# Mutating a minibinder against a coiled coil domain-containing protein

The target is a coiled coil domain-containing protein from a Gammaproteobacteria bacterium.

Target sequence: MSNREKHEDTLQAQLDGWNTELENLKEKAKLAEINLQLEYYTLIDELKLELEQANRKLEVLKGSSDEKWEALKTDIKITWDSVEDLIKSITLP

Starting binder sequence: HYRLKLQLESVRARRMIREIDEAGPGSAAARARRARVQAILERAKELLRSPDPTEDDVREVRQMLAD

Backbone model:
Amino acid sequence: MSNREKHEDTLQAQLDGWNTELENLKEKAKLAEINLQLEYYTLIDELKLELEQANRKLEVLKGSSDEKWEALKTDIKITWDSVEDLIKSITLP
Amino acid sequence: HYRLKLQLESVRARRMIREIDEAGPGSAAARARRARVQAILERAKELLRSPDPTEDDVREVRQMLAD
């Protein structure tokens, strides 16, 4: 497995874990008091949007030429950091 | 539940940043606005480190975003 493929697999595993966190948030929203559910669904919508963007960027990265890969890797790092920040804000004990 | 309210303010800040970035590389004024909203987001994240943020914390971030 190439270094590029290893890096892409790492990003994919992170994305898969974040999609699991999204499902956990949806379950929490179902159990929340009705006066809090709008707030949970707003967070769910934001996380969903960021994960959709993350997924699109990963697909572009995977399909990119070797020439473009390094620049796209730098761009995707920004998105990954943004998702991680949001996940931490939602899941922090 | 002030923690959820504060998380919603952070979402508003993230959406503002996304809107600025989608408009493309902008003027110096647009970049300065982005930096200010980024600083507001960082402040909200700092306040969210507490498990029990206060009403004043939410009000602070809301005031910063009203700019």

All structures and binding changes here are computed predictions, not measurements.

## 1. R15→K and R18→E

R15 and R18, on the binder's first helix, both form salt bridges with target E46. Does a variant carrying R15→K and R18→E bind better or worse than the starting design?

Worse: predicted binding drops, and the starting design remains the incumbent, the best design so far. The variant cannot be placed reliably on the target. A glutamate at position 18 may be repelled by target E46, but the effects of the two mutations cannot be separated.

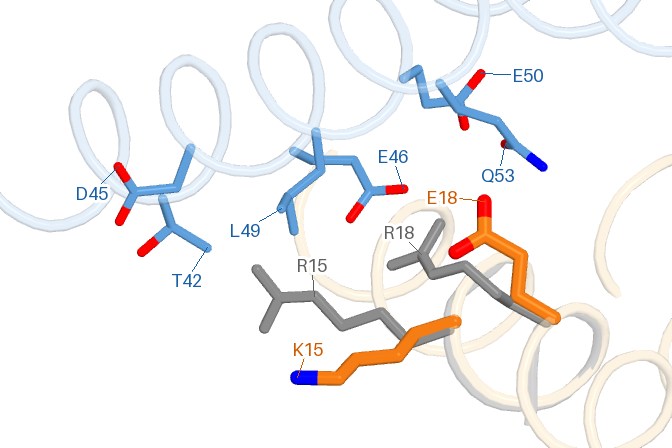
R15→K and R18→E are laid onto the earlier design's pose, with old side chains gray, new ones orange and target residues, including E46 and E50, blue. In every panel, a dashed line is a polar contact in that particular model; only those that persist from model to model count as bonds in the text.

## 2. R14→W

Binder R14, on the first helix, forms a salt bridge with target E50, hydrogen bonds to the side chain and backbone of S82, and rests against L86. Is R14→W predicted to make a better binder?

No, it is predicted to be comparable, and the incumbent stays. W14 keeps the hydrogen bonds and lies against target E50, S82 and L86. Elsewhere, binder Q7 gains contact with target I90, binder R18 trades its bridge to target E46 for a hydrogen bond to Q53, and binder K45 loses its packing against target D85. The broad ring and these new contacts may offset the lost charge pairing.

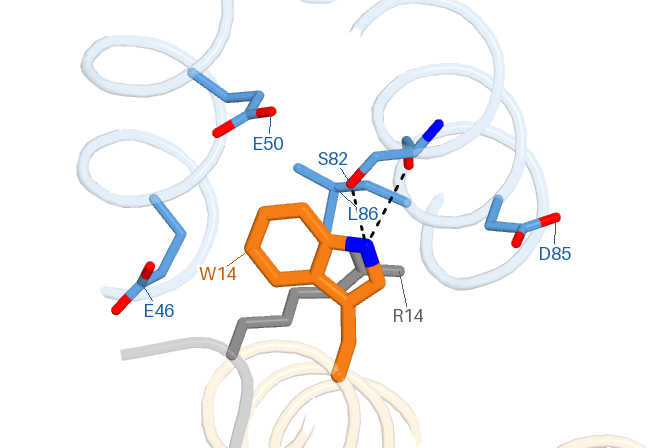
R14→W is shown with target E46, E50, S82, D85 and L86.

## 3. R18→H

Binder R18 pairs its positive charge with target E46. Does R18→H make the binder stick better?

No, it makes modelled binding worse, and no dependable bound structure emerges. Histidine is shorter than arginine and mostly uncharged at neutral pH, so it is probably a poorer partner for this acidic stretch of the target.

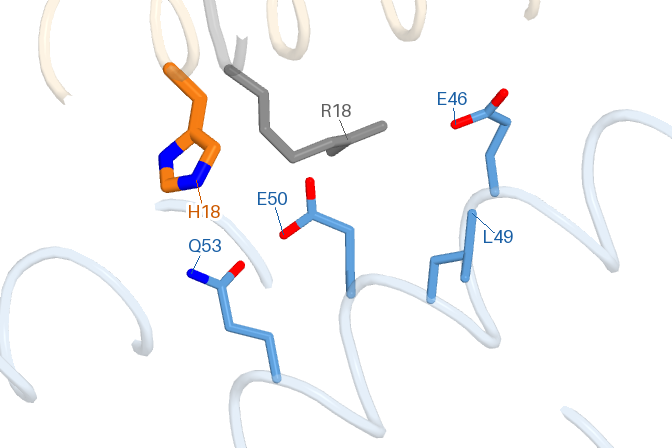
R18→H appears beside target E46, L49, E50 and Q53.

## 4. Q7→R and R14→M

Binder Q7, on the first helix, touches target L43 and hydrogen bonds to the backbone of S89, while binder R14 engages target E50, S82 and L86. What is the expected affinity change for Q7→R with R14→M?

A decrease is expected. The pose is too uncertain to reveal new contacts. Arginine would bring a charge next to the target's nonpolar L43, and methionine cannot reproduce the polar interactions of binder R14. Either mutation, or both, could be responsible.

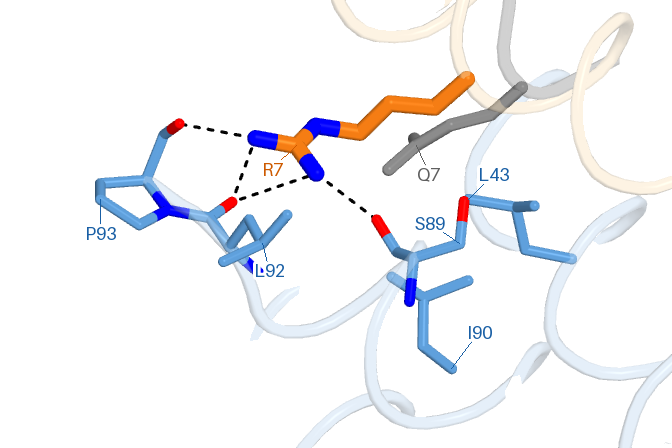
Q7→R is drawn with target L43, S89, I90, L92 and P93.

## 5. Q7→W and R15→H

Binder Q7 meets target L43 and S89, and binder R15 bridges to target E46. Would Q7→W with R15→H tighten or loosen the grip on the target?

It is predicted to loosen it, and how the variant sits is unclear. Tryptophan may be too bulky for position 7, or histidine may give up a useful salt bridge. This pair alone cannot distinguish the two explanations.

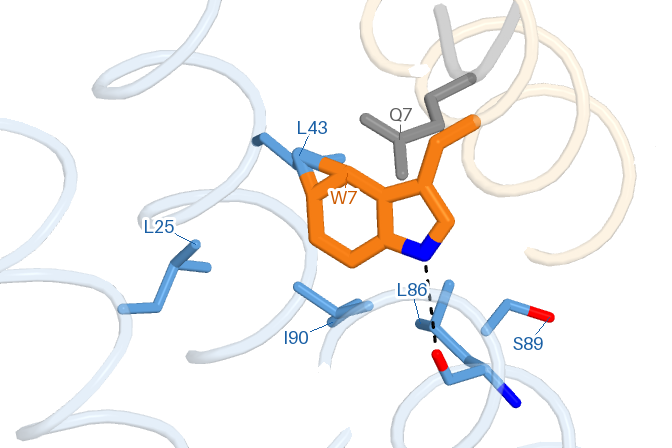
Q7→W is shown among target L25, L43, L86, S89 and I90.

## 6. L4→V

Binder L4, early in the first helix, nestles against target L36, E39, Y40 and L43. What is the likely effect of L4→V?

Likely no real change in predicted binding, so the mutation is not kept. The smaller V4 reaches only target E39 and Y40. Binder Q7 shifts from target L43 to I90, binder V11 picks up target L86, and binder R18 loses its bridge to target E46. The gains and losses may roughly cancel.

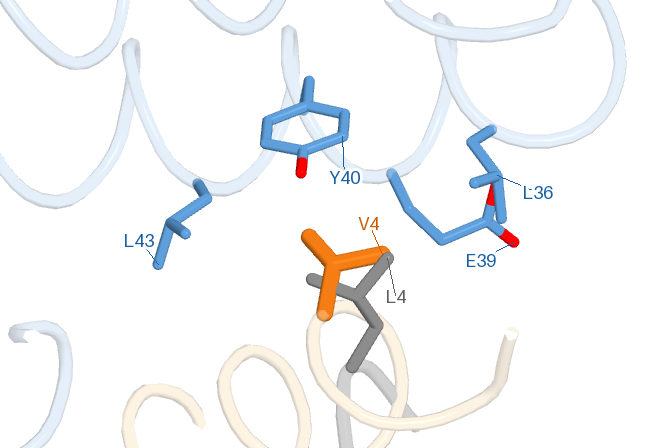
L4→V appears with target L36, E39, Y40 and L43.

## 7. R14→K and L48→Q

Binder R14 contacts target E50, S82 and L86, whereas L48, on the binder's second helix, only grazes target S89 and L92. Does R14→K with L48→Q bind better or worse than the incumbent?

Worse: computed binding falls, with no trustworthy pose to inspect. Lysine keeps the charge but lacks the flat, hydrogen-bonding group that both arginine and tryptophan offer, which might matter here. The polar glutamine at position 48 could equally contribute.

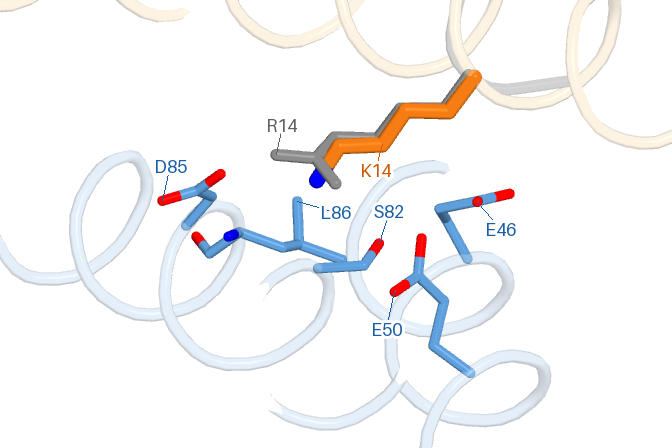
R14→K is laid onto the earlier design's pose near target E50, S82 and L86.

## 8. R18→F

The incumbent's R18 forms a salt bridge with target E46. Is the R18→F variant predicted to be the better binder?

No, it is predicted to be worse, and its contacts are unresolved. Phenylalanine offers a large nonpolar surface but no charge, which suggests that bulk alone cannot replace arginine beside the target's glutamates.

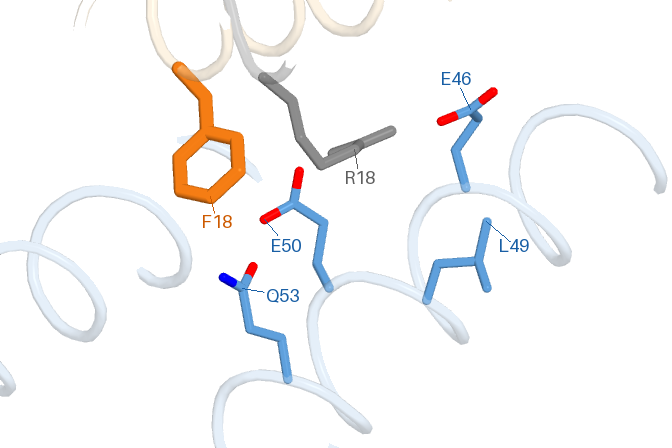
R18→F is drawn beside target E46, L49, E50 and Q53.

## 9. K5→I

Binder K5, on the first helix, makes a salt bridge with target E39. Does K5→I help the binder stick?

No, predicted binding stays roughly where it is, and the incumbent keeps its lysine. Isoleucine cannot form the bridge, so that interaction may contribute little, as is common for charge pairs exposed to water. Without a reliable pose, this reading is tentative.

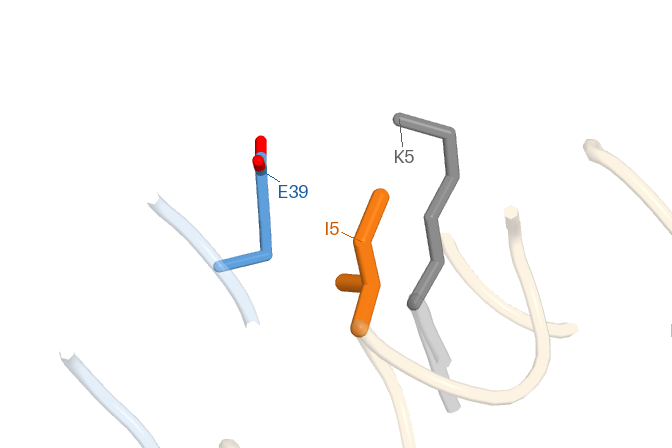
K5→I is shown with target E39.

## 10. L4→I

Binder L4 lies against target L36, E39, Y40 and L43. What affinity change is expected from L4→I?

None to speak of is expected, and leucine stays. The placement of I4 is uncertain. Together with the valine variant, the result suggests that this position tolerates several branched nonpolar side chains.

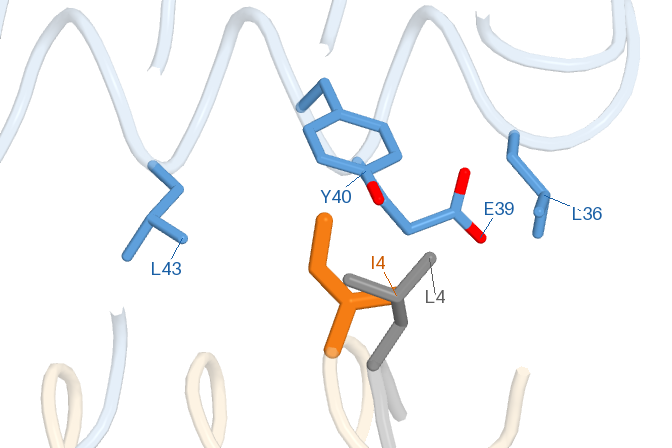
L4→I appears among target L36, E39, Y40 and L43.

## 11. R18→N

Binder R18 reaches target E46 through a salt bridge. Would R18→N tighten or loosen the binder's hold?

The modelled hold loosens, and the variant has no well-defined pose. Asparagine can hydrogen bond, but it is short and neutral. Since histidine and phenylalanine also fall behind, this position probably benefits from arginine's reach and positive charge. The particular bridge to target E46 may not be the whole story, because variants 2 and 6 lose it at no net cost.

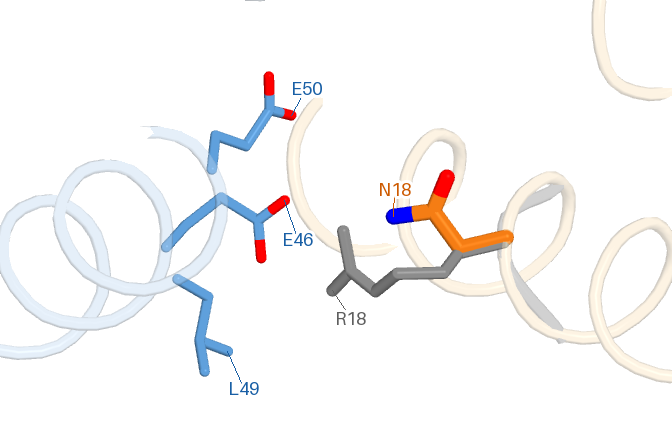
R18→N is laid onto the earlier design's pose beside target E46, L49 and E50.

## 12. Q7→L

Binder Q7 leans on target L43 and hydrogen bonds to the backbone of S89. What is the likely effect of Q7→L?

Likely a large gain in predicted binding, and this variant becomes the incumbent. L7 gives up the hydrogen bond and fits against target L43, S89 and I90. Binder R18 also gains contact with target L49, while binder H1 loses touch with target L36.

Target L43 and I90 are hydrophobic, and leucine probably covers them without the cost of pulling a polar amide out of water. The earlier arginine and tryptophan variants are consistent with a preference for a medium-sized nonpolar residue, though each carries a second mutation.

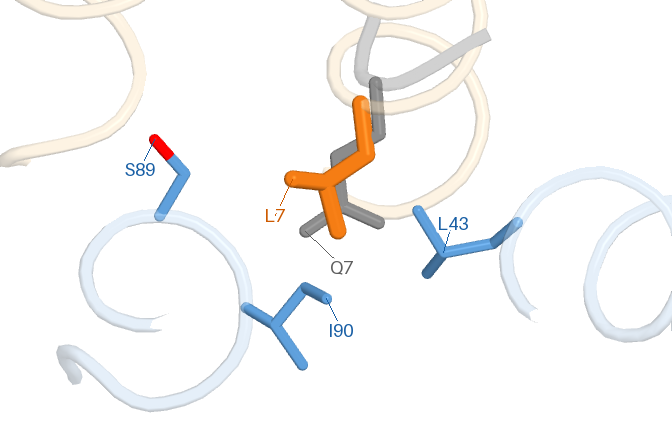
Q7→L is shown with target L43, S89 and I90.

## 13. R15→I

In the new incumbent, R15 still forms a salt bridge with target E46. Does adding R15→I make it bind better or worse?

Far worse: predicted binding drops sharply, and no convincing pose remains. Isoleucine removes the positive charge facing target E46, probably leaving that acidic patch less well matched. A nonpolar side chain that suits one part of a helix need not suit another two turns along.

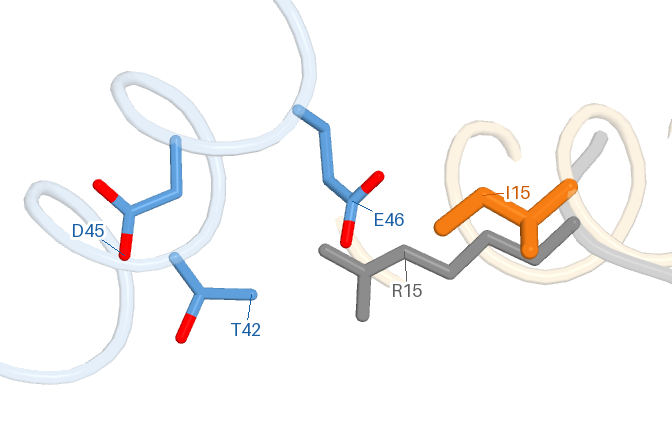
R15→I is drawn with target T42, D45 and E46.

## 14. L8→V

Binder L8, on the first helix, sits against target E39 and T42. Is the L8→V variant predicted to be the better binder?

Yes, it is predicted to be better, and L8→V joins Q7→L in the incumbent. V8 touches the same target residues, and binder H1 regains contact with target L36. A smaller side chain might let the helices settle together more comfortably, but the contacts do not clearly explain the gain.

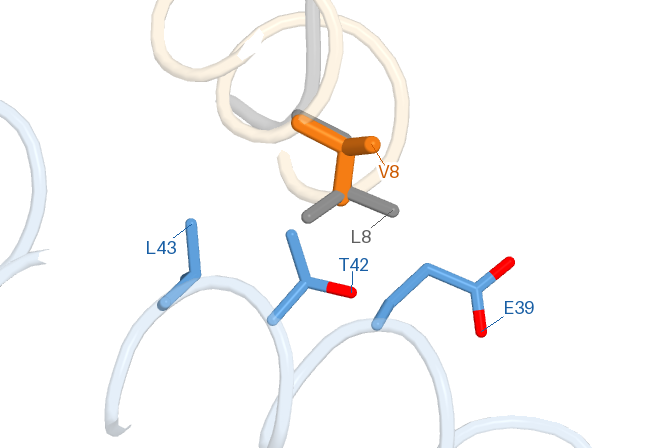
L8→V appears beside target E39, T42 and L43.

## 15. H1→S and K45→M

H1, in the binder's opening loop, touches target L36, and K45, on its second helix, forms a salt bridge with target D85. Do H1→S and K45→M together make the binder stick better?

Yes, they improve computed binding, and both are carried forward. S1 makes no lasting contact with the target, while M45 rests against target D85 with no charge pairing. Methionine may be easier than lysine to shield from water, but neither mutation is tested alone, so neither can take the credit.

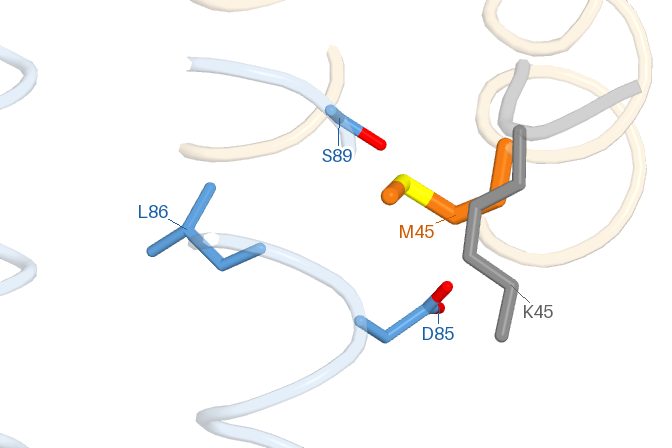
K45→M is shown with target D85, L86 and S89.

## 16. P53→V

Binder P53 lies in a loop and has no consistent contact with the target. What is the expected affinity change for P53→V?

Essentially none is predicted, so the incumbent stands. V53 does not engage the target either, and its distance from the interface probably explains the result.

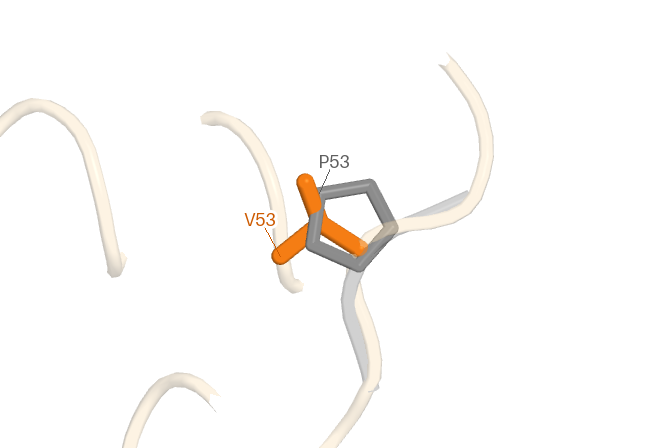
P53→V is shown with no target residue near enough to draw.

## 17. R3→Y

Binder R3, on the first helix, hydrogen bonds to the backbone of target S89 and lies against L92. Would R3→Y tighten or loosen the grip?

The predicted grip loosens, and the mutation is dropped. Y3 keeps the hydrogen bond but presses against target S89 instead of L92, and binder L4 loses contact with target L43. The stiff ring may fit less well than flexible arginine. The lost L43 contact is a doubtful explanation by itself, since L4→V also gives it up without a net penalty.

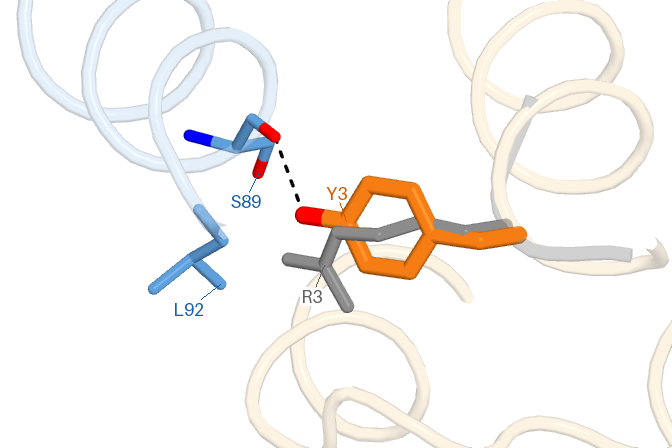
R3→Y is drawn with target S89 and L92.

## The final design and what the target wants

The best design carries H1→S, Q7→L, L8→V and K45→M. It is predicted to bind far better than the starting design, with a confidently modelled interface.

Final binder sequence: SYRLKLLVESVRARRMIREIDEAGPGSAAARARRARVQAILERAMELLRSPDPTEDDVREVRQMLAD

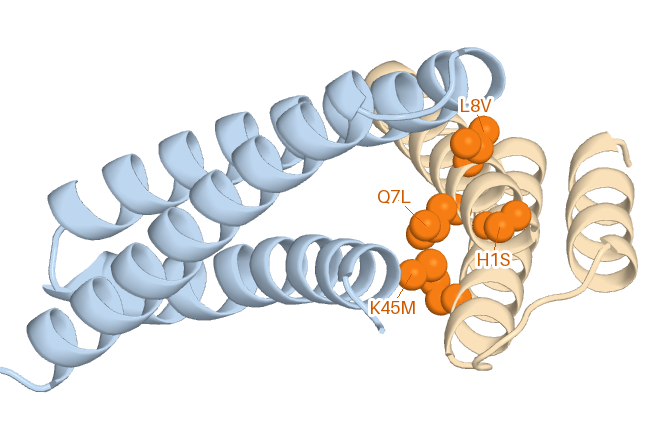
The whole final complex is shown with the target pale blue, the binder pale orange and the side chains that differ from the start as orange spheres.

The predictions favor a binder whose first helix carries most of the interface, with a nonpolar patch followed by a positively charged one. The clearest preference is for leucine at position 7, against target L43, S89 and I90. Valine is favored over leucine at position 8, beside target E39 and T42. Position 4 accepts leucine, isoleucine or valine, and binder V11 continues the packing along target T42 and E46.

Farther along, the predictions favor arginine at binder positions 15 and 18. Both pair with target E46 in the final design, where R18 also reaches target E50 and L49. Position 14 appears to suit a large side chain that can hydrogen bond to target S82 and cover L86, with arginine and tryptophan comparable.

Around this core, arginine is favored over tyrosine at binder position 3, while the charge at position 5 seems dispensable. The second helix sets M45 against target D85 and L48 against target S89, although the evidence for M45 comes only in combination with binder S1.

Above all, the predictions argue against isoleucine at position 15, and they also disfavor neutral replacements at position 18. Arginine or tryptophan at position 7 and lysine or methionine at position 14 look unpromising too, but that caution rests only on paired mutations.